Antibody Fv designs against an antibiotic biosynthesis monooxygenase

The target is an antibiotic biosynthesis monooxygenase from Gammaproteobacteria, possibly a single domain of it: MSYQLIVQFKVKDGKADQFVEIMQNAKSRIAEAPGCQGVEVLLSADNPNKVVLSEVWETTELHDQYAAKMRESGSMDQMATFLDGMPESEIFEIK

The starting Fv, numbered sequentially along each chain: VH: EVQLVESGGNLVQPGGSLRLSCEVSGFTISSSFMSWVRQAPGQGLEWLSIIIAPDESYYAESVKDRFTISRPDSKNTLYLQMNSLRAEDTGTYFCARVDSWSFAGLDVWGQGTTVTVSS VL: DIQMTQSPSSLSASVGDRVTITCQASQDVSQNLNWYQQKPGKAPKLLIYGATRLATGVSSKFSGSGSGTHFTLTISSLQPEDIATYYCQQRKTFPMSFGGGTKVEIK

Modelled complex:
């Protein structure tokens, strides 16, 4: 049974292309994590300031382990300067 | 174990200044956004400020231009510099984490430090 | 700024009662709404985020509903340990304003 995490970012006007490049680098790191089964970076076709990171995880526990590792040593500083509000997330069970 | 510990609350005269500290353990402070919230005696919660990056912070209008939130790169500590203090700034000051990796709200809180502004 | 209005400001209910607290936003906040519990003399504790999602370690007797401008926190069966003040908070825009709180007591 797999899980899909959808993270939505609201990005400052005119910054979406730079933000997408940052997310492509994050995609590469996430894709190498134990339990990650896929990662995509999406730009909304209708909203140029909405970027989505879609992650597929074998278990929620493996995602939680990755998040804990990032809390200990990761930094949000580079990404955060592009944001125009708090990111939103939701996790789904893949049926 | 994730923990936030505030300090620096004190009795101070109107017009004075005070710096609050929030020591963080169990996570790297730059991995999260950090916020200050206060509560006047017998009153509700008032959001004051958030820092999302070293140069990116936001403030409630009631404290804008008087309070400065900061997070020095070399320390796992959040600060609130409070200048031009007024009687209405009296209350308990909480630091809180906004977890950027799970995107929960203010998911970890300190126990608060008390500031009293009185002649 | 987005103003958050809670009602009632206080309530008193019997052990075992279903309790409902409401929160109204002055502007649309979609699902960007959190609920907190604060027991006397204690720091607040996150209960619900994203309008409906339970925070880690929170009992399923708490549930959240709503979207846009109208939100509800429900306690399915009130117990003595639930005596607290409950706050909503919007996180769509800064300042991330709190509601005025709802004090819950047992009669």
């Amino acid at each position: 049974m797999s899980y899909q995490l959808i993270v939505q970012f609201k990005v400052k006007d005119g910054k979406a292309d730079q933000f997408v490049e940052i997310m492509q680098n994050a995609k590469s790191r996430i894709a190498e994590a134990p339990g990650c089964q896929g990662v995509e970076v999406l730009l909304s076709a209708d909203n140029p300031n909405k970027v989505v990171l879609s992650e597929v995880w074998e278990t929620t526990e493996l995602h939680d382990q990755y998040a804990a590792k990032m809390r200990e040593s990761g930094s949000m500083d580079q990404m955060a300067t592009f944001l125009d509000g708090m990111p939103e997330s939701e996790i789904f069970e893949i049926k | 174990e994730v923990q936030l510990v505030e300090s620096g609350g004190n009795l101070v005269q109107p017009g004075g200044s005070l710096r609050l500290s929030c020591e963080v353990s169990g996570f790297t402070i730059s991995s999260s956004f950090m916020s200050w919230v206060r509560q006047a005696p017998g009153q509700g919660l008032e959001w004051l400020s958030i820092i999302i990056a070293p140069d990116e912070s936001y403030y409630a209008e009631s404290v804008k231009d008087r309070f400065t939130i900061s997070r020095p790169d070399s320390k796992n500590t959040l600060y609130l510099q409070m200048n031009s203090l007024r009687a209405e700034d009296t209350g308990t000051y909480f630091c809180a984490r906004v977890d950027s990796w799970s995107f929960a709200g203010l998911d970890v809180w300190g126990q608060g430090t008390t500031v009293t502004v009185s002649s | 700024d987005i103003q958050m209005t809670q009602s009632p400001s206080s309530l008193s209910a019997s052990v075992g009662d279903r309790v409902t607290i409401t929160c109204q936003a002055s502007q649309d906040v979609s699902q960007n709404l959190n609920w907190y519990q604060q027991k006397p003399g204690k720091a607040p504790k996150l209960l619900i985020y994203g309008a409906t999602r339970l925070a880690t370690g929170v009992s399923s007797k708490f549930s959240g509903s709503g979207s846009g401008t109208h939100f509800t926190l429900t306690i399915s069966s009130l117990q003595p340990e639930d005596i607290a003040t409950y706050y909503c908070q919007q996180r769509k825009t800064f300042p991330m304003s709190f509601g005025g709180g709802t004090k819950v007591e047992i009669k």

All structures here are predicted, and the effects on binding are computed from those models rather than measured.

The first mutant is heavy F33→P/F103→L. Heavy F33, in CDR-H1, rests on target M76, A80 and M86, and heavy F103, in CDR-H3, lies against target V7, P87 and S89. Predicted affinity falls sharply, and the starting design stays. The complex cannot be modelled with confidence, so there are no new contacts to read. Removing two aromatic rings from a largely nonpolar surface may cost too much, and proline could distort the backbone, but the two effects cannot be separated.

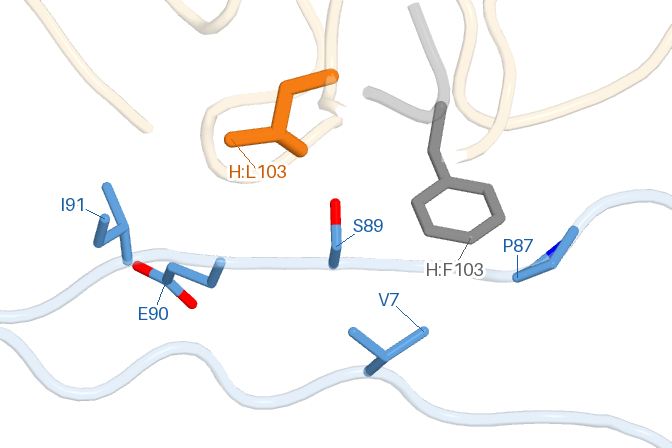
Heavy F103→L near target V7, P87, S89, E90 and I91, with the old side chain gray, the new one orange and target residues blue. Dashes in these pictures mark polar contacts in a single prediction; the discussion ignores those that don't recur across predictions.

Heavy F33→W puts a larger ring at the position touching target M76, A80 and M86. The mutant underperforms the starting design in silico and is dropped. Tryptophan keeps target A80 and M86 and reaches L83 and P87, but leaves M76. Nearby, heavy T28 loses its hydrogen bonds to target R71 and E72, and heavy S31 no longer packs against target R71. The extra bulk probably shifts CDR-H1 out of its seat.

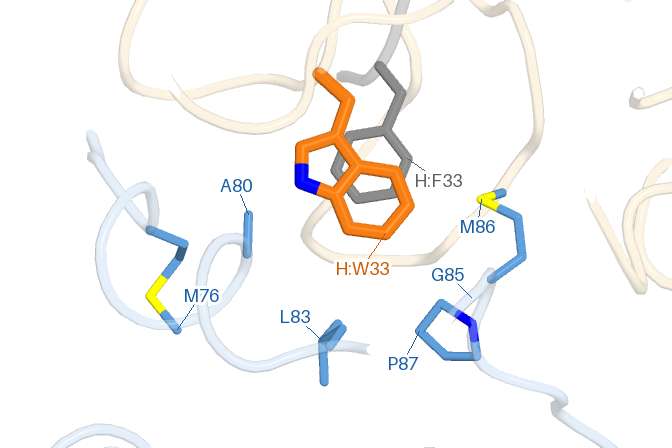
Heavy F33→W among target M76, A80, L83, G85, M86 and P87.

Light N32→T replaces a CDR-L1 asparagine that hydrogen-bonds to target E88. The mutation is predicted to be neutral and is not kept. Threonine makes no consistent contact with the target, which suggests that the hydrogen bond is worth little, as is common where water can take its place.

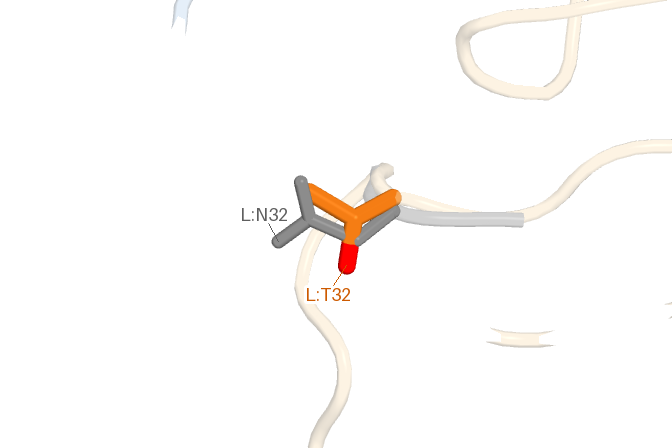
Light N32→T, with the old binder overlaid on the new pose and no target residue near enough to draw.

Light R91→Q changes a CDR-L3 arginine that hydrogen-bonds to the backbone of target P87. Predicted affinity rises, and this becomes the best design so far. Glutamine packs against target M86, and neighbouring light K92 gains a backbone hydrogen bond to target K10. A shorter, uncharged side chain probably sits more easily beside the methionine and lets the loop settle against the target.

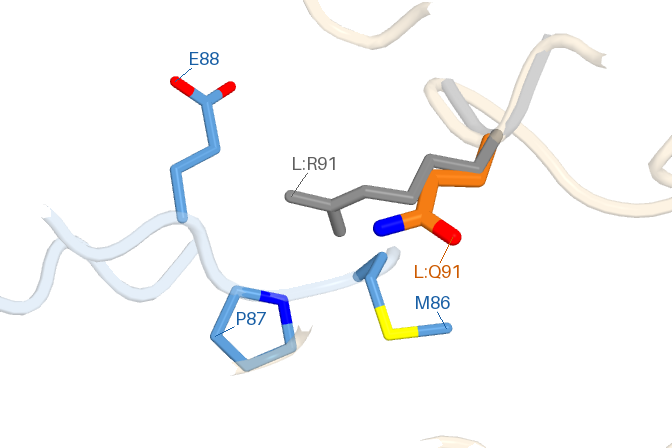
Light R91→Q beside target M86, P87 and E88.

Light Q91→L swaps that glutamine, with its contact to target M86, for a fully nonpolar residue. Computed binding is about level with the best design so far, so glutamine stays. Leucine only grazes target M86, and the heavy chain trades contacts: F33 picks up target M76 while V98 loses target M86, for example. Since either residue serves, the earlier gain may owe more to removing arginine than to anything particular about glutamine.

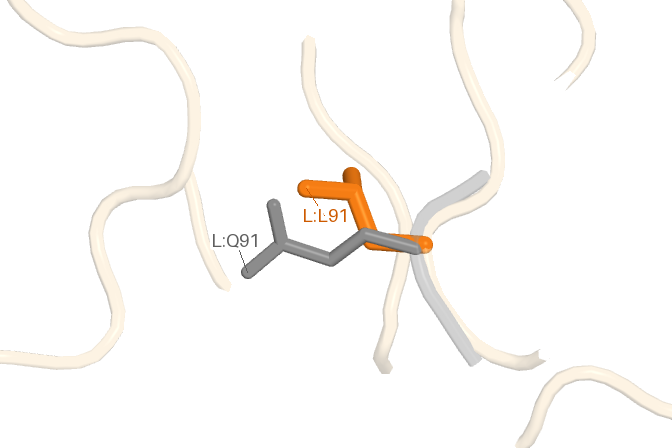
Light Q91→L, shown by overlaying the old binder on the new pose, with no target residue within drawing range.

In heavy F33→L/D99→N, the phenylalanine being replaced now touches target A80 and M86, while the CDR-H3 aspartate packs against target R71 and forms a salt bridge with it. The pair is predicted to be strongly deleterious and is discarded. No reliable pose emerges. Asparagine keeps the shape of aspartate without its charge, and leucine offers less surface than phenylalanine, so either loss, or both, could be responsible.

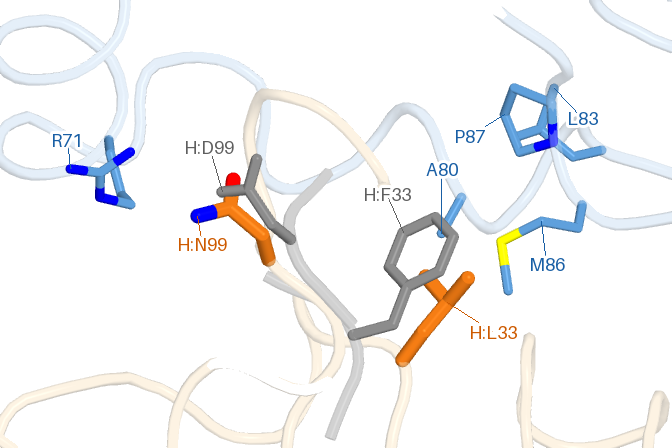
Heavy F33→L/D99→N with target R71, A80, L83, M86 and P87.

Light F94→L shrinks a CDR-L3 side chain that lies on target G85 and M86. Predicted affinity is essentially unchanged, and the mutation is not carried forward. Leucine makes only glancing contact with those residues, but heavy Y58 now packs on target G85 and hydrogen-bonds to its backbone, and heavy F33 reaches target P87. These gains may offset the lost ring and the contacts that heavy S102 and light N32 give up with target S89 and E88.

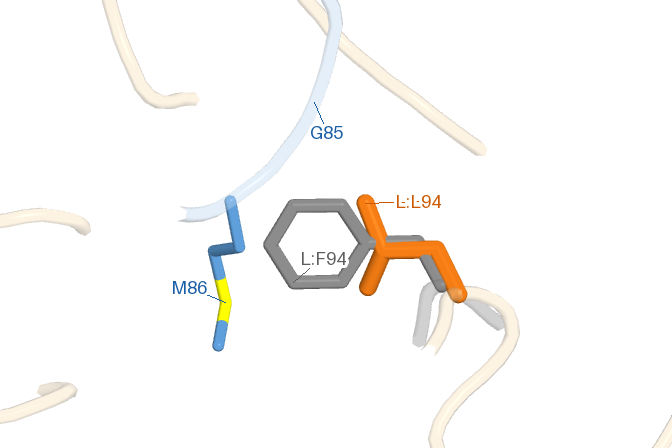
Light F94→L next to target G85 and M86.

Heavy T28→N alters a CDR-H1 residue that has a backbone-to-backbone hydrogen bond with target R71 and another hydrogen bond to the backbone of target E72. The mutant performs about as well in silico as the best design so far, and threonine stays. Asparagine retains the first bond and moves the second to target G74, while light Q91 loses its packing on target M86. Exchanging one backbone partner for another appears to be an even trade.

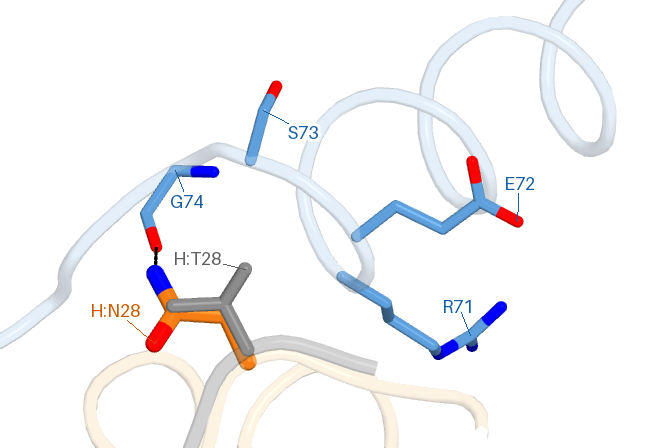
Heavy T28→N alongside target R71, E72, S73 and G74.

Heavy S30→V replaces a CDR-H1 serine whose backbone hydrogen-bonds to that of target M76. Computed binding goes down steeply, so serine is retained. Valine merely brushes target D77, and the M76 bond is gone, as are the hydrogen bonds from heavy T28 to target E72 and from light K92 to target K10. Where two backbones approach this closely, a larger, nonpolar side chain may be hard to accommodate.

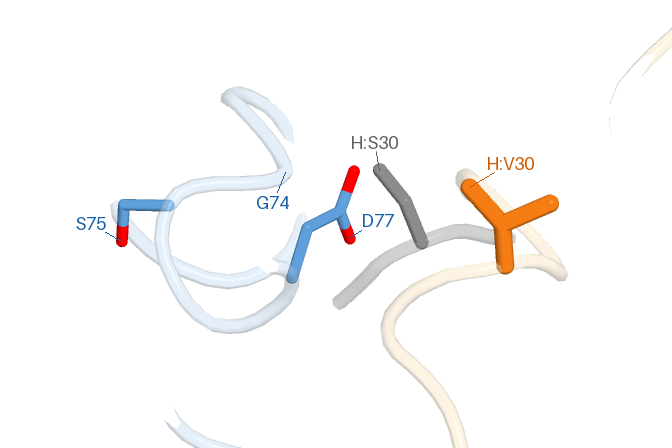
Heavy S30→V near target G74, S75 and D77.

Heavy P54→S/F103→L changes a CDR-H2 proline resting on target D77 and the phenylalanine that now covers target V7, M86 and P87. Predicted affinity is lower than for the best design so far, and neither mutation is kept. Serine makes a backbone hydrogen bond to target D77. Leucine touches target P87 and E88 but not V7 or M86, and heavy S102 loses its backbone bond to target S89. Poorer nonpolar packing is a plausible cause, though a loop loosened by the loss of proline could also contribute.

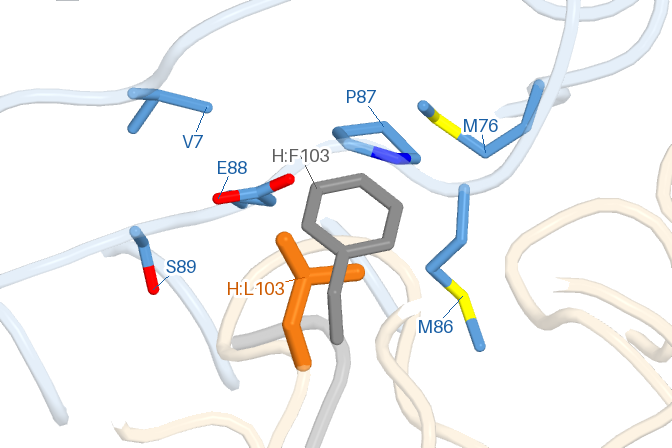
Heavy F103→L among target V7, M76, M86, P87, E88 and S89.

Heavy S100→G removes a CDR-H3 side chain that packs against target M76. This mutant outperforms the best design so far in silico and takes its place. Glycine itself hardly touches target M76, but heavy F33 and F103 both now pack on it, although heavy S102 loses its backbone bond to target S89. The added room or flexibility likely lets the two rings close around the methionine, which they suit better than a hydroxyl does.

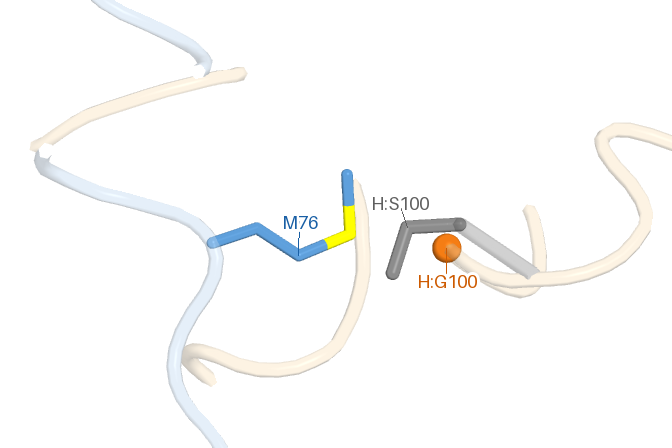
Heavy S100→G beside target M76.

Light N32→Y puts an aromatic residue in place of the asparagine hydrogen-bonded to target E88. Predicted affinity is much lower, and the mutant is set aside. Tyrosine packs against target E88 without the hydrogen bond. Heavy W101 gains contact with target M76, but heavy F33 loses it, heavy F103 leaves target M86, and light R53 loses a bond to the backbone of target S89. Threonine gave up the E88 bond at no apparent cost, so the likelier problem is bulk that disturbs packing elsewhere.

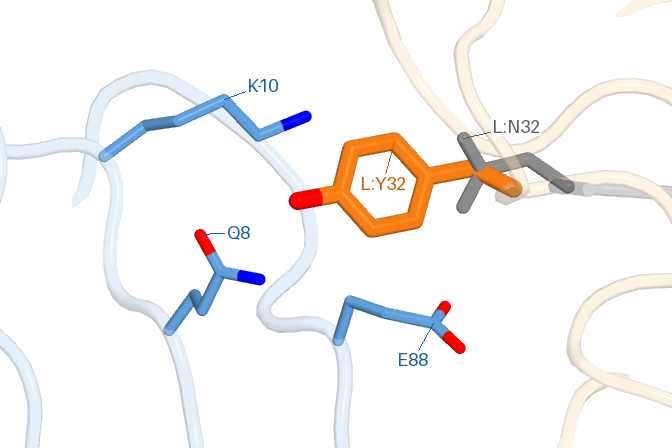
Light N32→Y with target Q8, K10 and E88.

Heavy T28→S/W101→R combines a change at the threonine bonded to the backbones of target R71 and E72 with one at a CDR-H3 tryptophan lying on target M70 and R71. Computed binding goes up, making this the best design so far. Heavy S28 keeps the R71 bond and switches the other to target G74. Heavy R101 forms a salt bridge with target E55, hydrogen-bonds to H63, packs along Y66 and A67, and makes a backbone bond to S89. Heavy I52 loses contact with target A80. Arginine's long stem and charged tip seem well matched to a site with an acidic residue within reach, but neither mutation is tested alone, so the gain belongs to the pair.

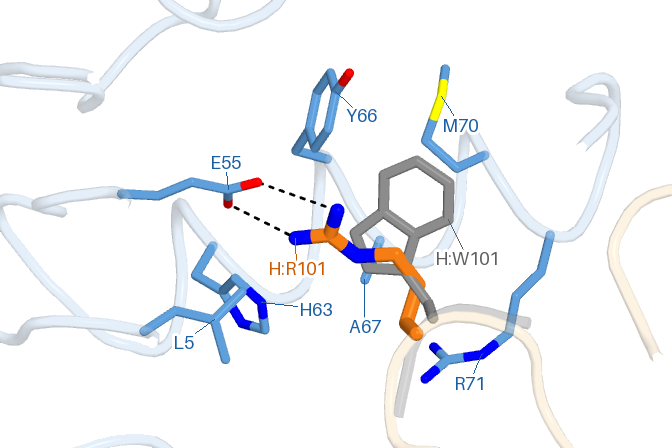
Heavy W101→R among target L5, E55, H63, Y66, A67, M70 and R71.

Heavy S31→D replaces a CDR-H1 serine that packs against target R71 and hydrogen-bonds to its backbone. The mutant badly underperforms in silico and is not adopted. Aspartate still touches the arginine but forms no salt bridge, and the hydrogen bond disappears. Heavy S28 also loses its bonds to target R71 and G74, and heavy S30 comes off target S75. A carboxylate cannot donate a hydrogen bond to a backbone carbonyl as a hydroxyl can, which may be what loosens the loop.

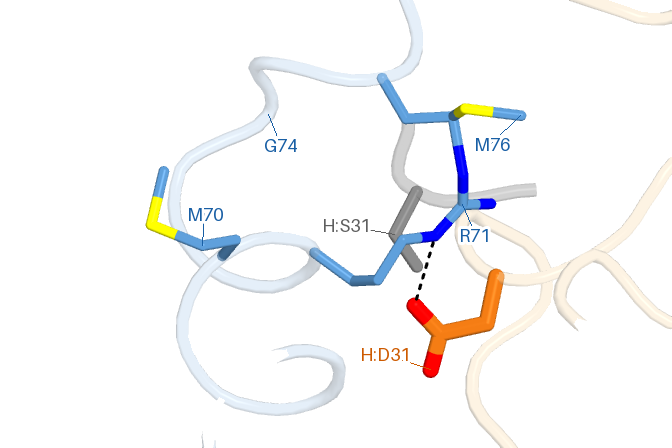
Heavy S31→D near target M70, R71, G74 and M76.

Heavy S102→T adds a methyl group to a CDR-H3 residue that by now only skims target S89. Predicted affinity holds steady, and serine stays. Threonine lightly touches target R71 and S89. Elsewhere, heavy D55 gains a hydrogen bond to target T81 and light N32 loses its packing on target E88. The side chain at this position seems to contribute little.

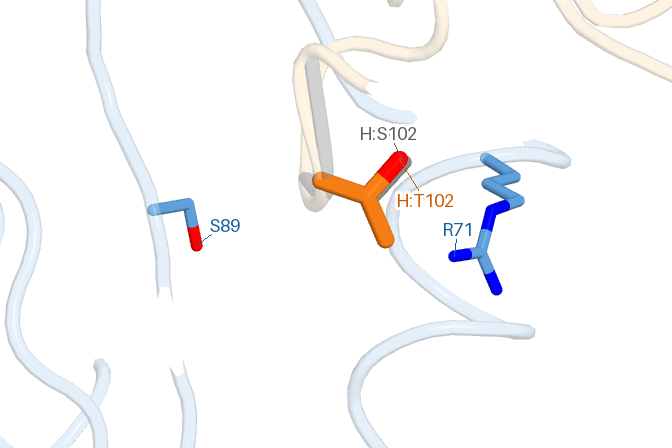
Heavy S102→T with target R71 and S89.

Heavy S30→W enlarges the serine that sits against target S75 and pairs with the backbone of target M76. Predicted affinity falls a long way, and the mutation is not kept. Tryptophan preserves both contacts, while heavy S28 loses its bond to target G74 and heavy D73 is no longer close to the like-charged target D77. These changes do not explain so large a drop. Together with the valine result, it suggests that the position favors a small polar residue.

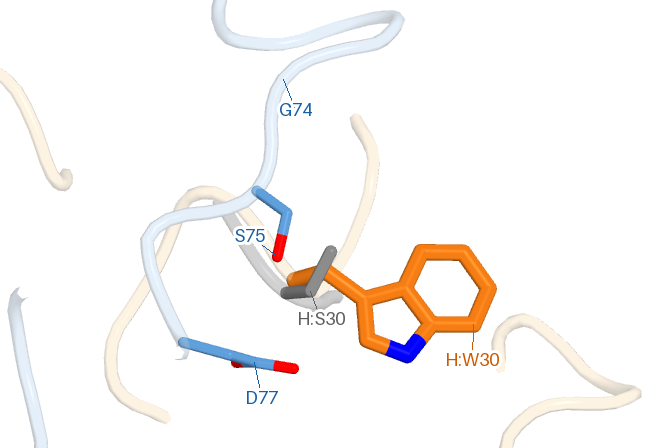
Heavy S30→W beside target G74, S75 and D77.

The best design overall carries heavy T28→S/S100→G/W101→R and light R91→Q. Its interface is modelled with confidence, and its predicted affinity is far higher than that of the starting design: VH: EVQLVESGGNLVQPGGSLRLSCEVSGFSISSSFMSWVRQAPGQGLEWLSIIIAPDESYYAESVKDRFTISRPDSKNTLYLQMNSLRAEDTGTYFCARVDGRSFAGLDVWGQGTTVTVSS VL: DIQMTQSPSSLSASVGDRVTITCQASQDVSQNLNWYQQKPGKAPKLLIYGATRLATGVSSKFSGSGSGTHFTLTISSLQPEDIATYYCQQQKTFPMSFGGGTKVEIK

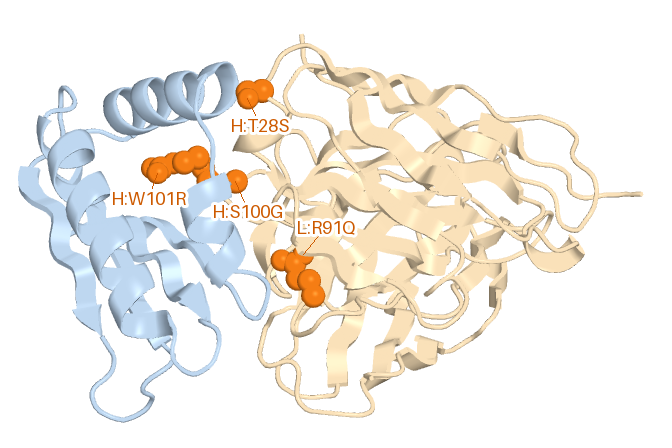
The whole final complex, with the target pale blue, the binder pale orange and side chains that differ from the start as orange spheres.

For this target, the predictions favor a nonpolar centre, with phenylalanines at heavy 33 and 103 covering target M76, M86 and P87, glycine at heavy 100 leaving them room, and an uncharged residue at light 91 near M86. Along the target stretch from R71 to M76 they favor small polar residues that support hydrogen bonds to the backbone: serine at heavy 30 and 31, with more latitude at heavy 28. Heavy R101, favored in combination with heavy S28, reaches target E55 and H63. The other modelled salt bridges join heavy D99 to target R71, heavy E56 to target K12, heavy R71 to target D77 and light R53 to target E90, though none is tested on its own.

Light 32, light 94 and heavy 102 tolerate the modest substitutions tried. The predictions argue against extra bulk at heavy 30, heavy 33 or light 32, and against an acidic residue at heavy 31, even with a target arginine nearby. They also disfavor every mutant that shrinks heavy F33 or F103, although each of those carries a second mutation.